# Fitting a minibinder to an N-acetyltransferase domain

The binder covers a varied surface of an N-acetyltransferase domain-containing protein: a proline-bearing loop, a helix with both charged and nonpolar side chains, part of a β-sheet, and a stretch containing a histidine and glycines. The 77-residue minibinder meets it mainly with its own strands. Nothing here was tested at the bench, and all structures and binding effects are computed.

Target sequence: MPELTRLDAGHAPAVLAFETENRDYFAASVPDRGDGYFERFAERFDALLAEQEAGVCAFHVLLDGDGTVLGRFNLVDIEDGAAELGYRVGRRVAGRGVATATVLELCRLAAARYGLHTLRAATVHRNAASRRVLVKAGFVPAGPADPAHLGGEPGTWYARDLVHREQNGLS

Starting binder: MRTITFTFRDDDGNVFEVKVRIKDPDNPYTVSIRLRFGMNIFEVLQVPADTEEDFRRLLLDDVSEELAEAIIEALEE

A model of the two together, with the target as the first chain:
């Protein structure tokens, strides 16, 4: 029964363990964070908490029953009732529907806890797994994304309306 | 709050979106910096500097000289 939990100071050791254990796995698809990130992790973690306290981001961890972080699910650029979704899941749970289930829960949480009405996410065209997660979580294509936002690769924005209203009597 | 966003390419050809949020309207060197590469990776740095000299010194502890100069140049515009 993994639980999606808002980031707090007590999660620092578990997040460090998560990023350390998955470092090689993540580096296969995105630039490695580098030794400096791990060496100064406490400062980097506190910076996330500060952005969260300022209200510009909301960070979350998916916790296993023993307190192990299974994934990170973040809302960034919170403004005017909208935010951008970013996430990563560890190798252990990749490809097992965990990301989809968690993004669905985050959508519910974003509306109920943060009062958001729209989430957006961008992913590169070649990342079929992320695209599938977003579509299954009710996101729809919303136009091309600037490659600069996606590490220089072409991609697509997806968006989801969190204030769901029944559309026509035909639904 | 004032935010500056620009693109940075490192020596390896990786492309980052850099977002600098100025936290104090009276001190342009007290900032948070978000580095983003795609959907699932980013870092946030807090730089609590009062002067450009301290800002440069603190920033070089965490980022390359080229990125530090790009951030400083962006703040000056």
């Amino acid at each position: 029964m993994p639980e999606l939990t808002r980031l707090d100071a007590g999660h620092a050791p578990a997040v460090l363990a998560f990023e350390t254990e998955n470092r090689d796995y993540f580096a296969a698809s995105v630039p490695d964070r580098g030794d400096g990130y791990f060496e100064r992790f406490a400062e980097r973690f506190d910076a996330l908490l500060a952005e969260q306290e300022a209200g510009v981001c909301a960070f979350h961890v998916l916790l296993d029953g023993d307190g192990t972080v299974l994934g990170r699910f973040n809302l960034v650029d919170i403004e005017d009732g909208a935010a951008e979704l970013g996430y990563r899941v560890g190798r252990r749970v990749a490809g097992r529907g965990v990301a989809t289930a968690t993004v669905l829960e985050l959508c519910r949480l974003a509306a109920a806890r943060y009062g958001l009405h729209t989430l957006r996410a961008a992913t590169v065209h070649r990342n079929a797994a992320s695209r599938r997660v977003l579509v299954k979580a009710g996101f729809v294509p919303a136009g091309p994304a600037d490659p600069a936002h996606l590490g220089g690769e072409p991609g697509t924005w997806y968006a989801r309306d969190l204030v769901h209203r029944e559309q026509n009597g035909l639904s | 709050m004032r935010t500056i966003t620009f693109t940075f390419r490192d020596d390896d050809g990786n492309v980052f979106e850099v977002k600098v949020r100025i936290k104090d309207p009276d001190n342009p060197y007290t900032v948070s910096i978000r580095l983003r590469f795609g959907m699932n990776i980013f870092e946030v740095l807090q730089v609590p500097a009062d002067t450009e000299e301290d800002f440069r010194r603190l920033l070089l502890d965490d980022v390359s000289e080229e990125l530090a100069e790009a951030i400083i140049e962006a703040l000056e515009e």

Each round makes one edit to the current lead, the best design so far, and is compared with it.

## The sheet face and its neighbours

Round 1. Binder F37, on strand 3, rests against the target's V30, P31 and G151. What does F37D do?

Result: The predicted effect is strongly negative. D37 reaches only P31, and binder M39 loses target L134. A charged carboxylate probably pays to shed water beside this nonpolar patch and gains little in return.

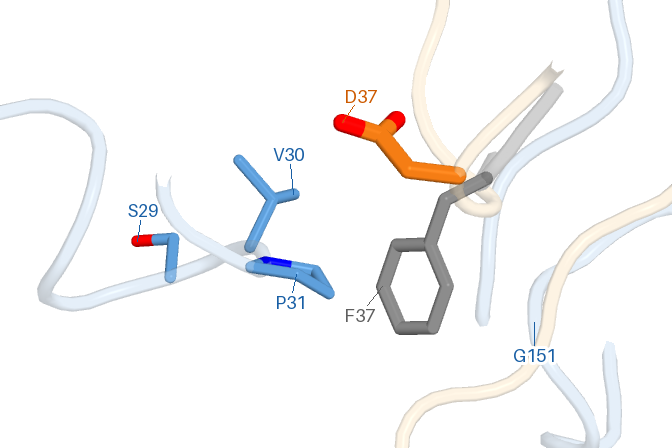
F37D beside target V30, P31 and G151, with the old side chain in gray, the new one in orange and target residues in blue. Here and below, any dashes link polar atoms that lie close in one sampled model; the discussion ignores those that don't recur across predictions.

Round 2. Binder K19, on strand 2, forms a salt bridge with target D77. How does K19R compare?

Result: It ranks lower. Arginine keeps the bridge, and binder I41 gains target R88, but binder F16 leaves target P31. The bulkier charged group may shift the binder, though the contacts give no clear explanation.

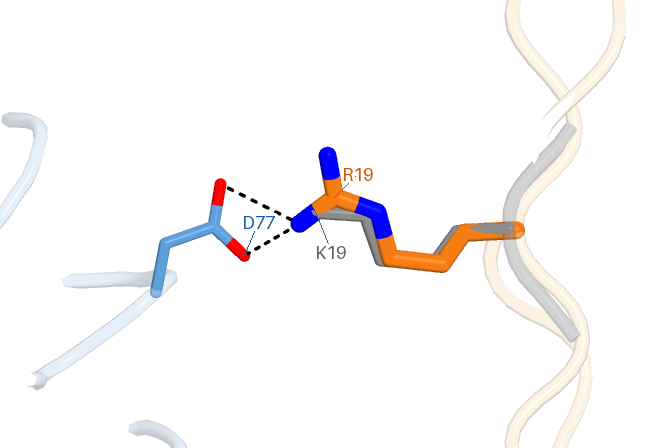
K19R next to target D77.

Round 3. Binder R21, on strand 2, pairs its charge with target E51. What follows from R21F?

Result: The edit is predicted to diminish binding. F21 finds no lasting partner, and binder Q46 loses its hydrogen bond to E51. New salt bridges, from binder R34 to E51 and binder E43 to target R33, apparently cannot compensate. This acidic spot seems to suit a positive charge better than a ring.

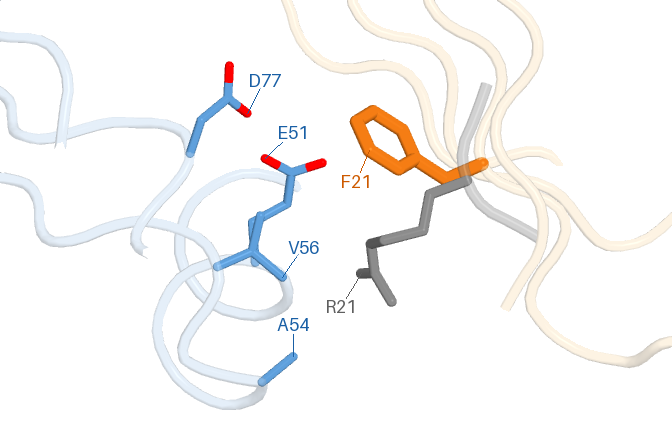
R21F with target E51, A54, V56 and D77.

Round 4. Binder V44, on strand 4, nestles against A47, L48 and E51 of the target helix. How does V44K fare?

Result: It ranks far lower. Lysine forms a salt bridge with E51 and still meets L48, but lets go of A47. A long, charged side chain likely costs more in this snug, partly nonpolar site than the ion pair repays.

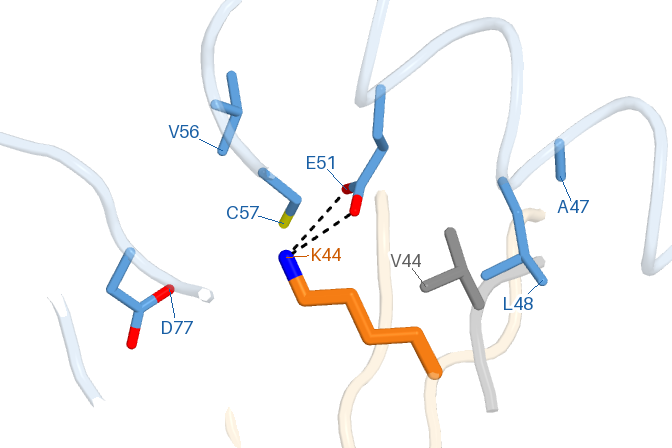
V44K among target A47, L48, E51 and D77.

Round 5. Binder F37 still lies against target V30, P31 and G151. What happens with F37A?

Result: The predicted effect is negative. Alanine only grazes target H149 and G151. Some contacts form elsewhere, but binder F16 loses P31 and binder R36 loses its hydrogen bond to H149. A methyl group is probably too small to cover the patch.

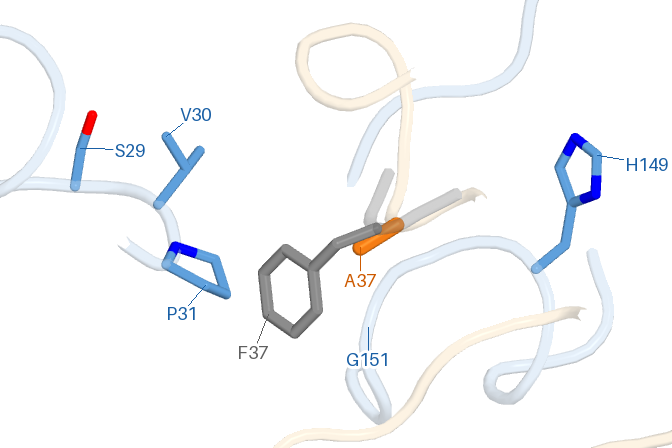
F37A near target V30, P31, H149 and G151.

Round 6. At the same position, with the ring touching target V30, P31 and G151, what does F37V do?

Result: This edit is predicted to boost binding, and it joins the current lead. V37 keeps only P31, and binder R36 loses its hydrogen bond to H149, while binder I41 gains target F59. Taken with aspartate and alanine, this suggests the site prefers a medium-sized nonpolar group. Valine's branching also suits a β-strand.

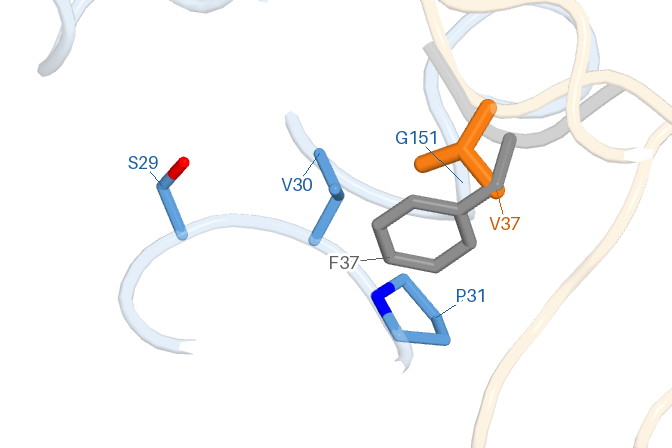
F37V beside target V30, P31 and G151.

## Around the helix and the loops

Round 7. Binder V44 sits against target A47, L48 and E51. How does V44F compare?

Result: The design ranks lower, even though the ring keeps those partners and adds target C57 and F59. Binder R36 regains hydrogen bonding to H149, but binder I41 loses its backbone hydrogen bond to target R33, and F16 slips off P31. As with lysine, a larger side chain seems to fit poorly, here perhaps by nudging strand 4 out of place.

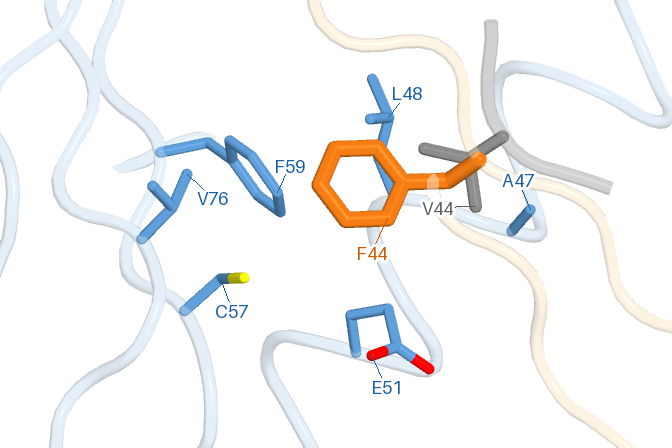
V44F with target A47, L48, E51, C57 and F59.

Round 8. Binder E17, on strand 2, makes a hydrogen bond with target H149. What is the effect of E17S?

Result: Binding is predicted to diminish. Serine merely brushes target A148 and H149, although binder N40 picks up target V30. The side chain is probably too short to engage the histidine.

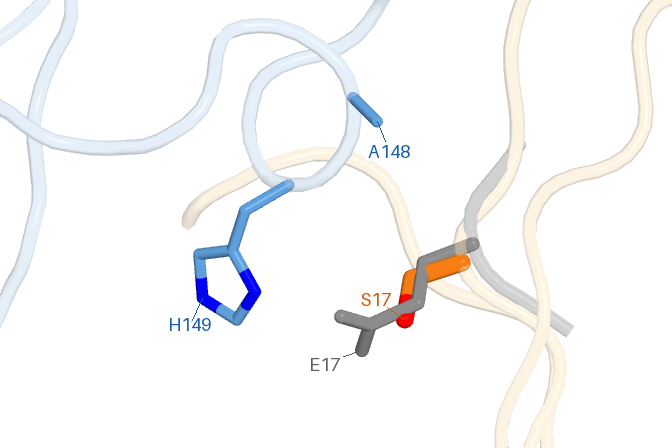
E17S near target A148 and H149.

Round 9. Binder F42, on strand 4, lies along target P31, D32 and R33, with a backbone hydrogen bond to R33. What does F42L bring?

Result: The predicted effect is positive, so the current lead now carries F37V+F42L. Leucine keeps the backbone bond and settles against V30 and P31. Binder R36 gains target V76 and binder N40 gains V30, while binder Q46 loses target A50. The smaller, more flexible side chain may fit the loop's nonpolar part better than a flat ring.

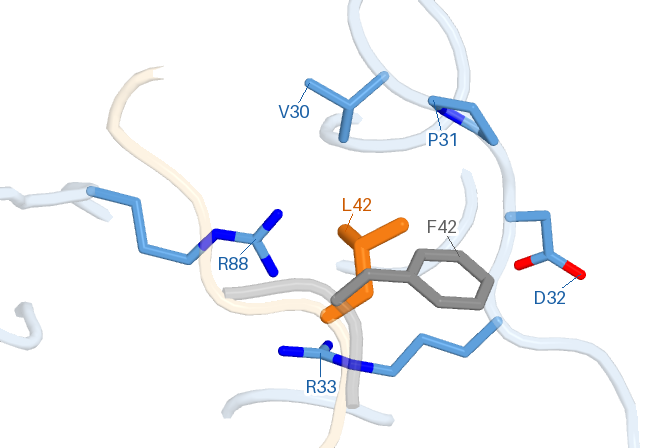
F42L along target V30, P31, D32 and R33.

Round 10. Binder V15, on strand 2, touches target G151. How does V15I fare?

Result: The ranking is essentially unchanged, and the current lead keeps valine. Isoleucine meets the same glycine, so its extra carbon appears to find nothing useful.

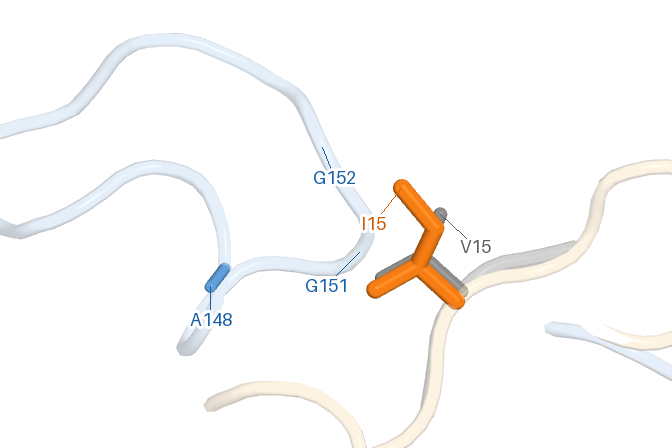
V15I beside target A148, G151 and G152.

## Across the binder's hairpin

Round 11. Binder M39, in the loop joining strands 3 and 4, reaches target G86, Y87 and L134. What follows from M39A?

Result: It ranks lower. Alanine touches target E84 and forms a backbone hydrogen bond with it, but gives up methionine's partners. Binder R36 also loses its close fit against V76 and E84. The long nonpolar side chain probably anchors the turn in a recess that alanine leaves empty.

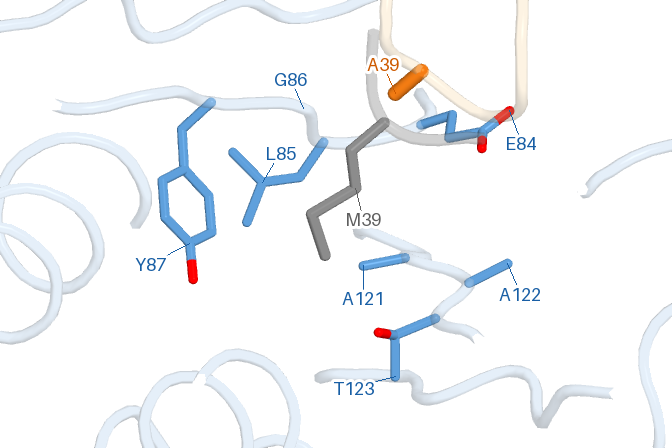
M39A with target E84, G86 and Y87.

Round 12. Binder E17 still has its hydrogen bond to target H149. What does E17K do?

Result: The predicted effect is neutral, and glutamate stays. Lysine lies against H149 without the hydrogen bond. Since reversing the charge is tolerated and serine is not, reach seems to matter more here than charge.

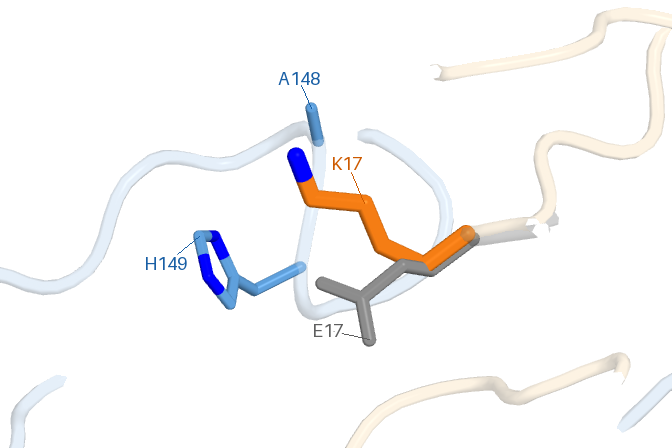
E17K near target A148 and H149.

Round 13. Binder E43, on strand 4, contacts target Y37 and forms a salt bridge with target R44. How does E43Q compare?

Result: It ranks about level with the current lead and is not carried forward. Glutamine keeps Y37 and makes hydrogen bonds to R44 and the backbone of target R33, while binder L42 loses V30. Those neutral bonds plausibly stand in for the salt bridge.

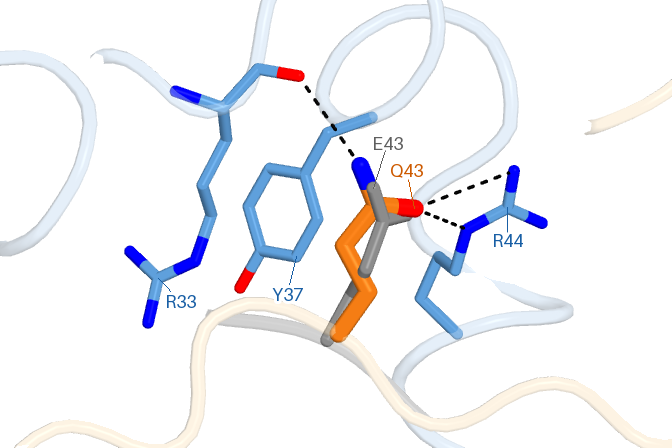
E43Q among target R33, Y37 and R44.

Round 14. Binder G38, in the same loop as M39, shares a backbone-to-backbone hydrogen bond with target H149. What happens with G38Y?

Result: The edit is predicted to diminish binding sharply. Tyrosine touches target V30, V124 and L150, but the backbone bond disappears. Despite some gains elsewhere, binder F16 loses P31, and binder R36 no longer lies against V76 and E84. Glycine may allow a tight turn and close approach that a bulky residue cannot match.

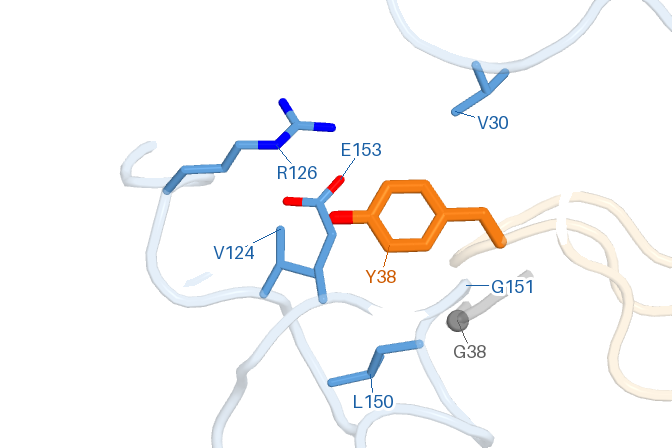
G38Y near target V30, V124 and L150, with the old binder superimposed on the new pose.

Round 15. Binder L35, on strand 3, has no consistent contact with the target. What is the effect of L35I?

Result: The ranking hardly moves, and leucine remains. Isoleucine also stays clear of the target. Binder R36 loosens against E84 and binder L42 loses V30, apparently at little cost.

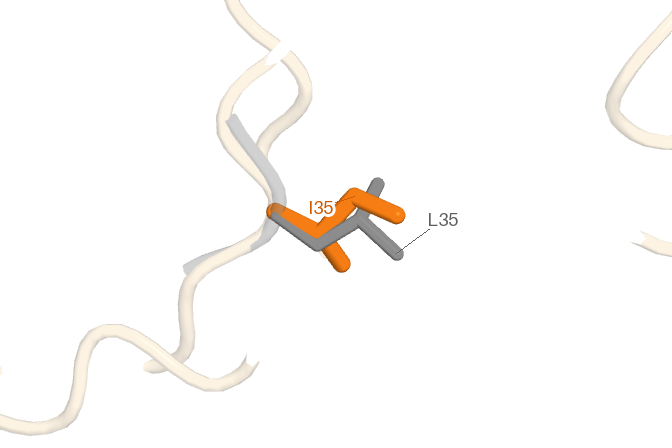
L35I, with no target residue close enough to be drawn.

## What the target wants

The best design overall carries F37V+F42L. It ranks far higher than the start, and its interface is predicted with confidence.

Final binder: MRTITFTFRDDDGNVFEVKVRIKDPDNPYTVSIRLRVGMNILEVLQVPADTEEDFRRLLLDDVSEELAEAIIEALEE

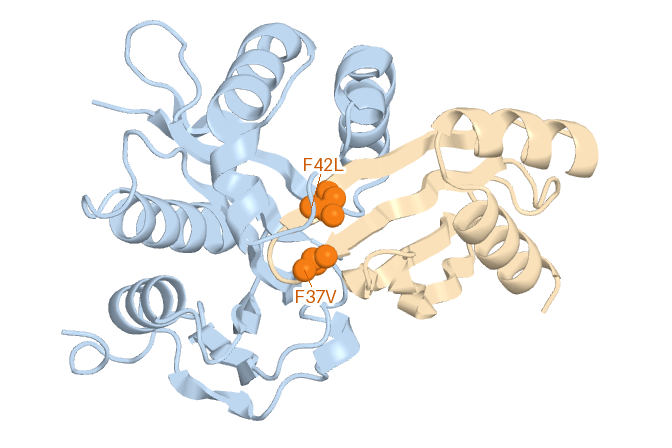
The final complex, with the target in pale blue, the binder in pale orange and side chains that differ from the start as orange spheres.

The predictions favor moderate-sized nonpolar side chains against the target's V30–P31 loop: valine at binder position 37 and leucine at 42. They also favor compact valine at binder 44, against target A47, L48 and E51. In the binder's turn, they prefer glycine at 38 for the backbone bond to target H149 and methionine at 39 to reach target Y87 and L134.

Around these, the modelled interface pairs binder K19 with target D77 and binder R21 with target E51, and both rank above the replacements tried. Binder R34, R36 and D62 form further salt bridges, though their importance is untested. Binder position 17 appears to need length, with either charge, while 43 accepts glutamate or glutamine, and 15 and 35 tolerate isoleucine.

The predictions argue most strongly against aspartate at binder 37, lysine at 44 and tyrosine at 38. They also disfavor trimming binder 17, 37 or 39 to a very small side chain, and placing phenylalanine at 21, 37, 42 or 44. On this surface, a close fit appears to count for more than added bulk or extra contacts.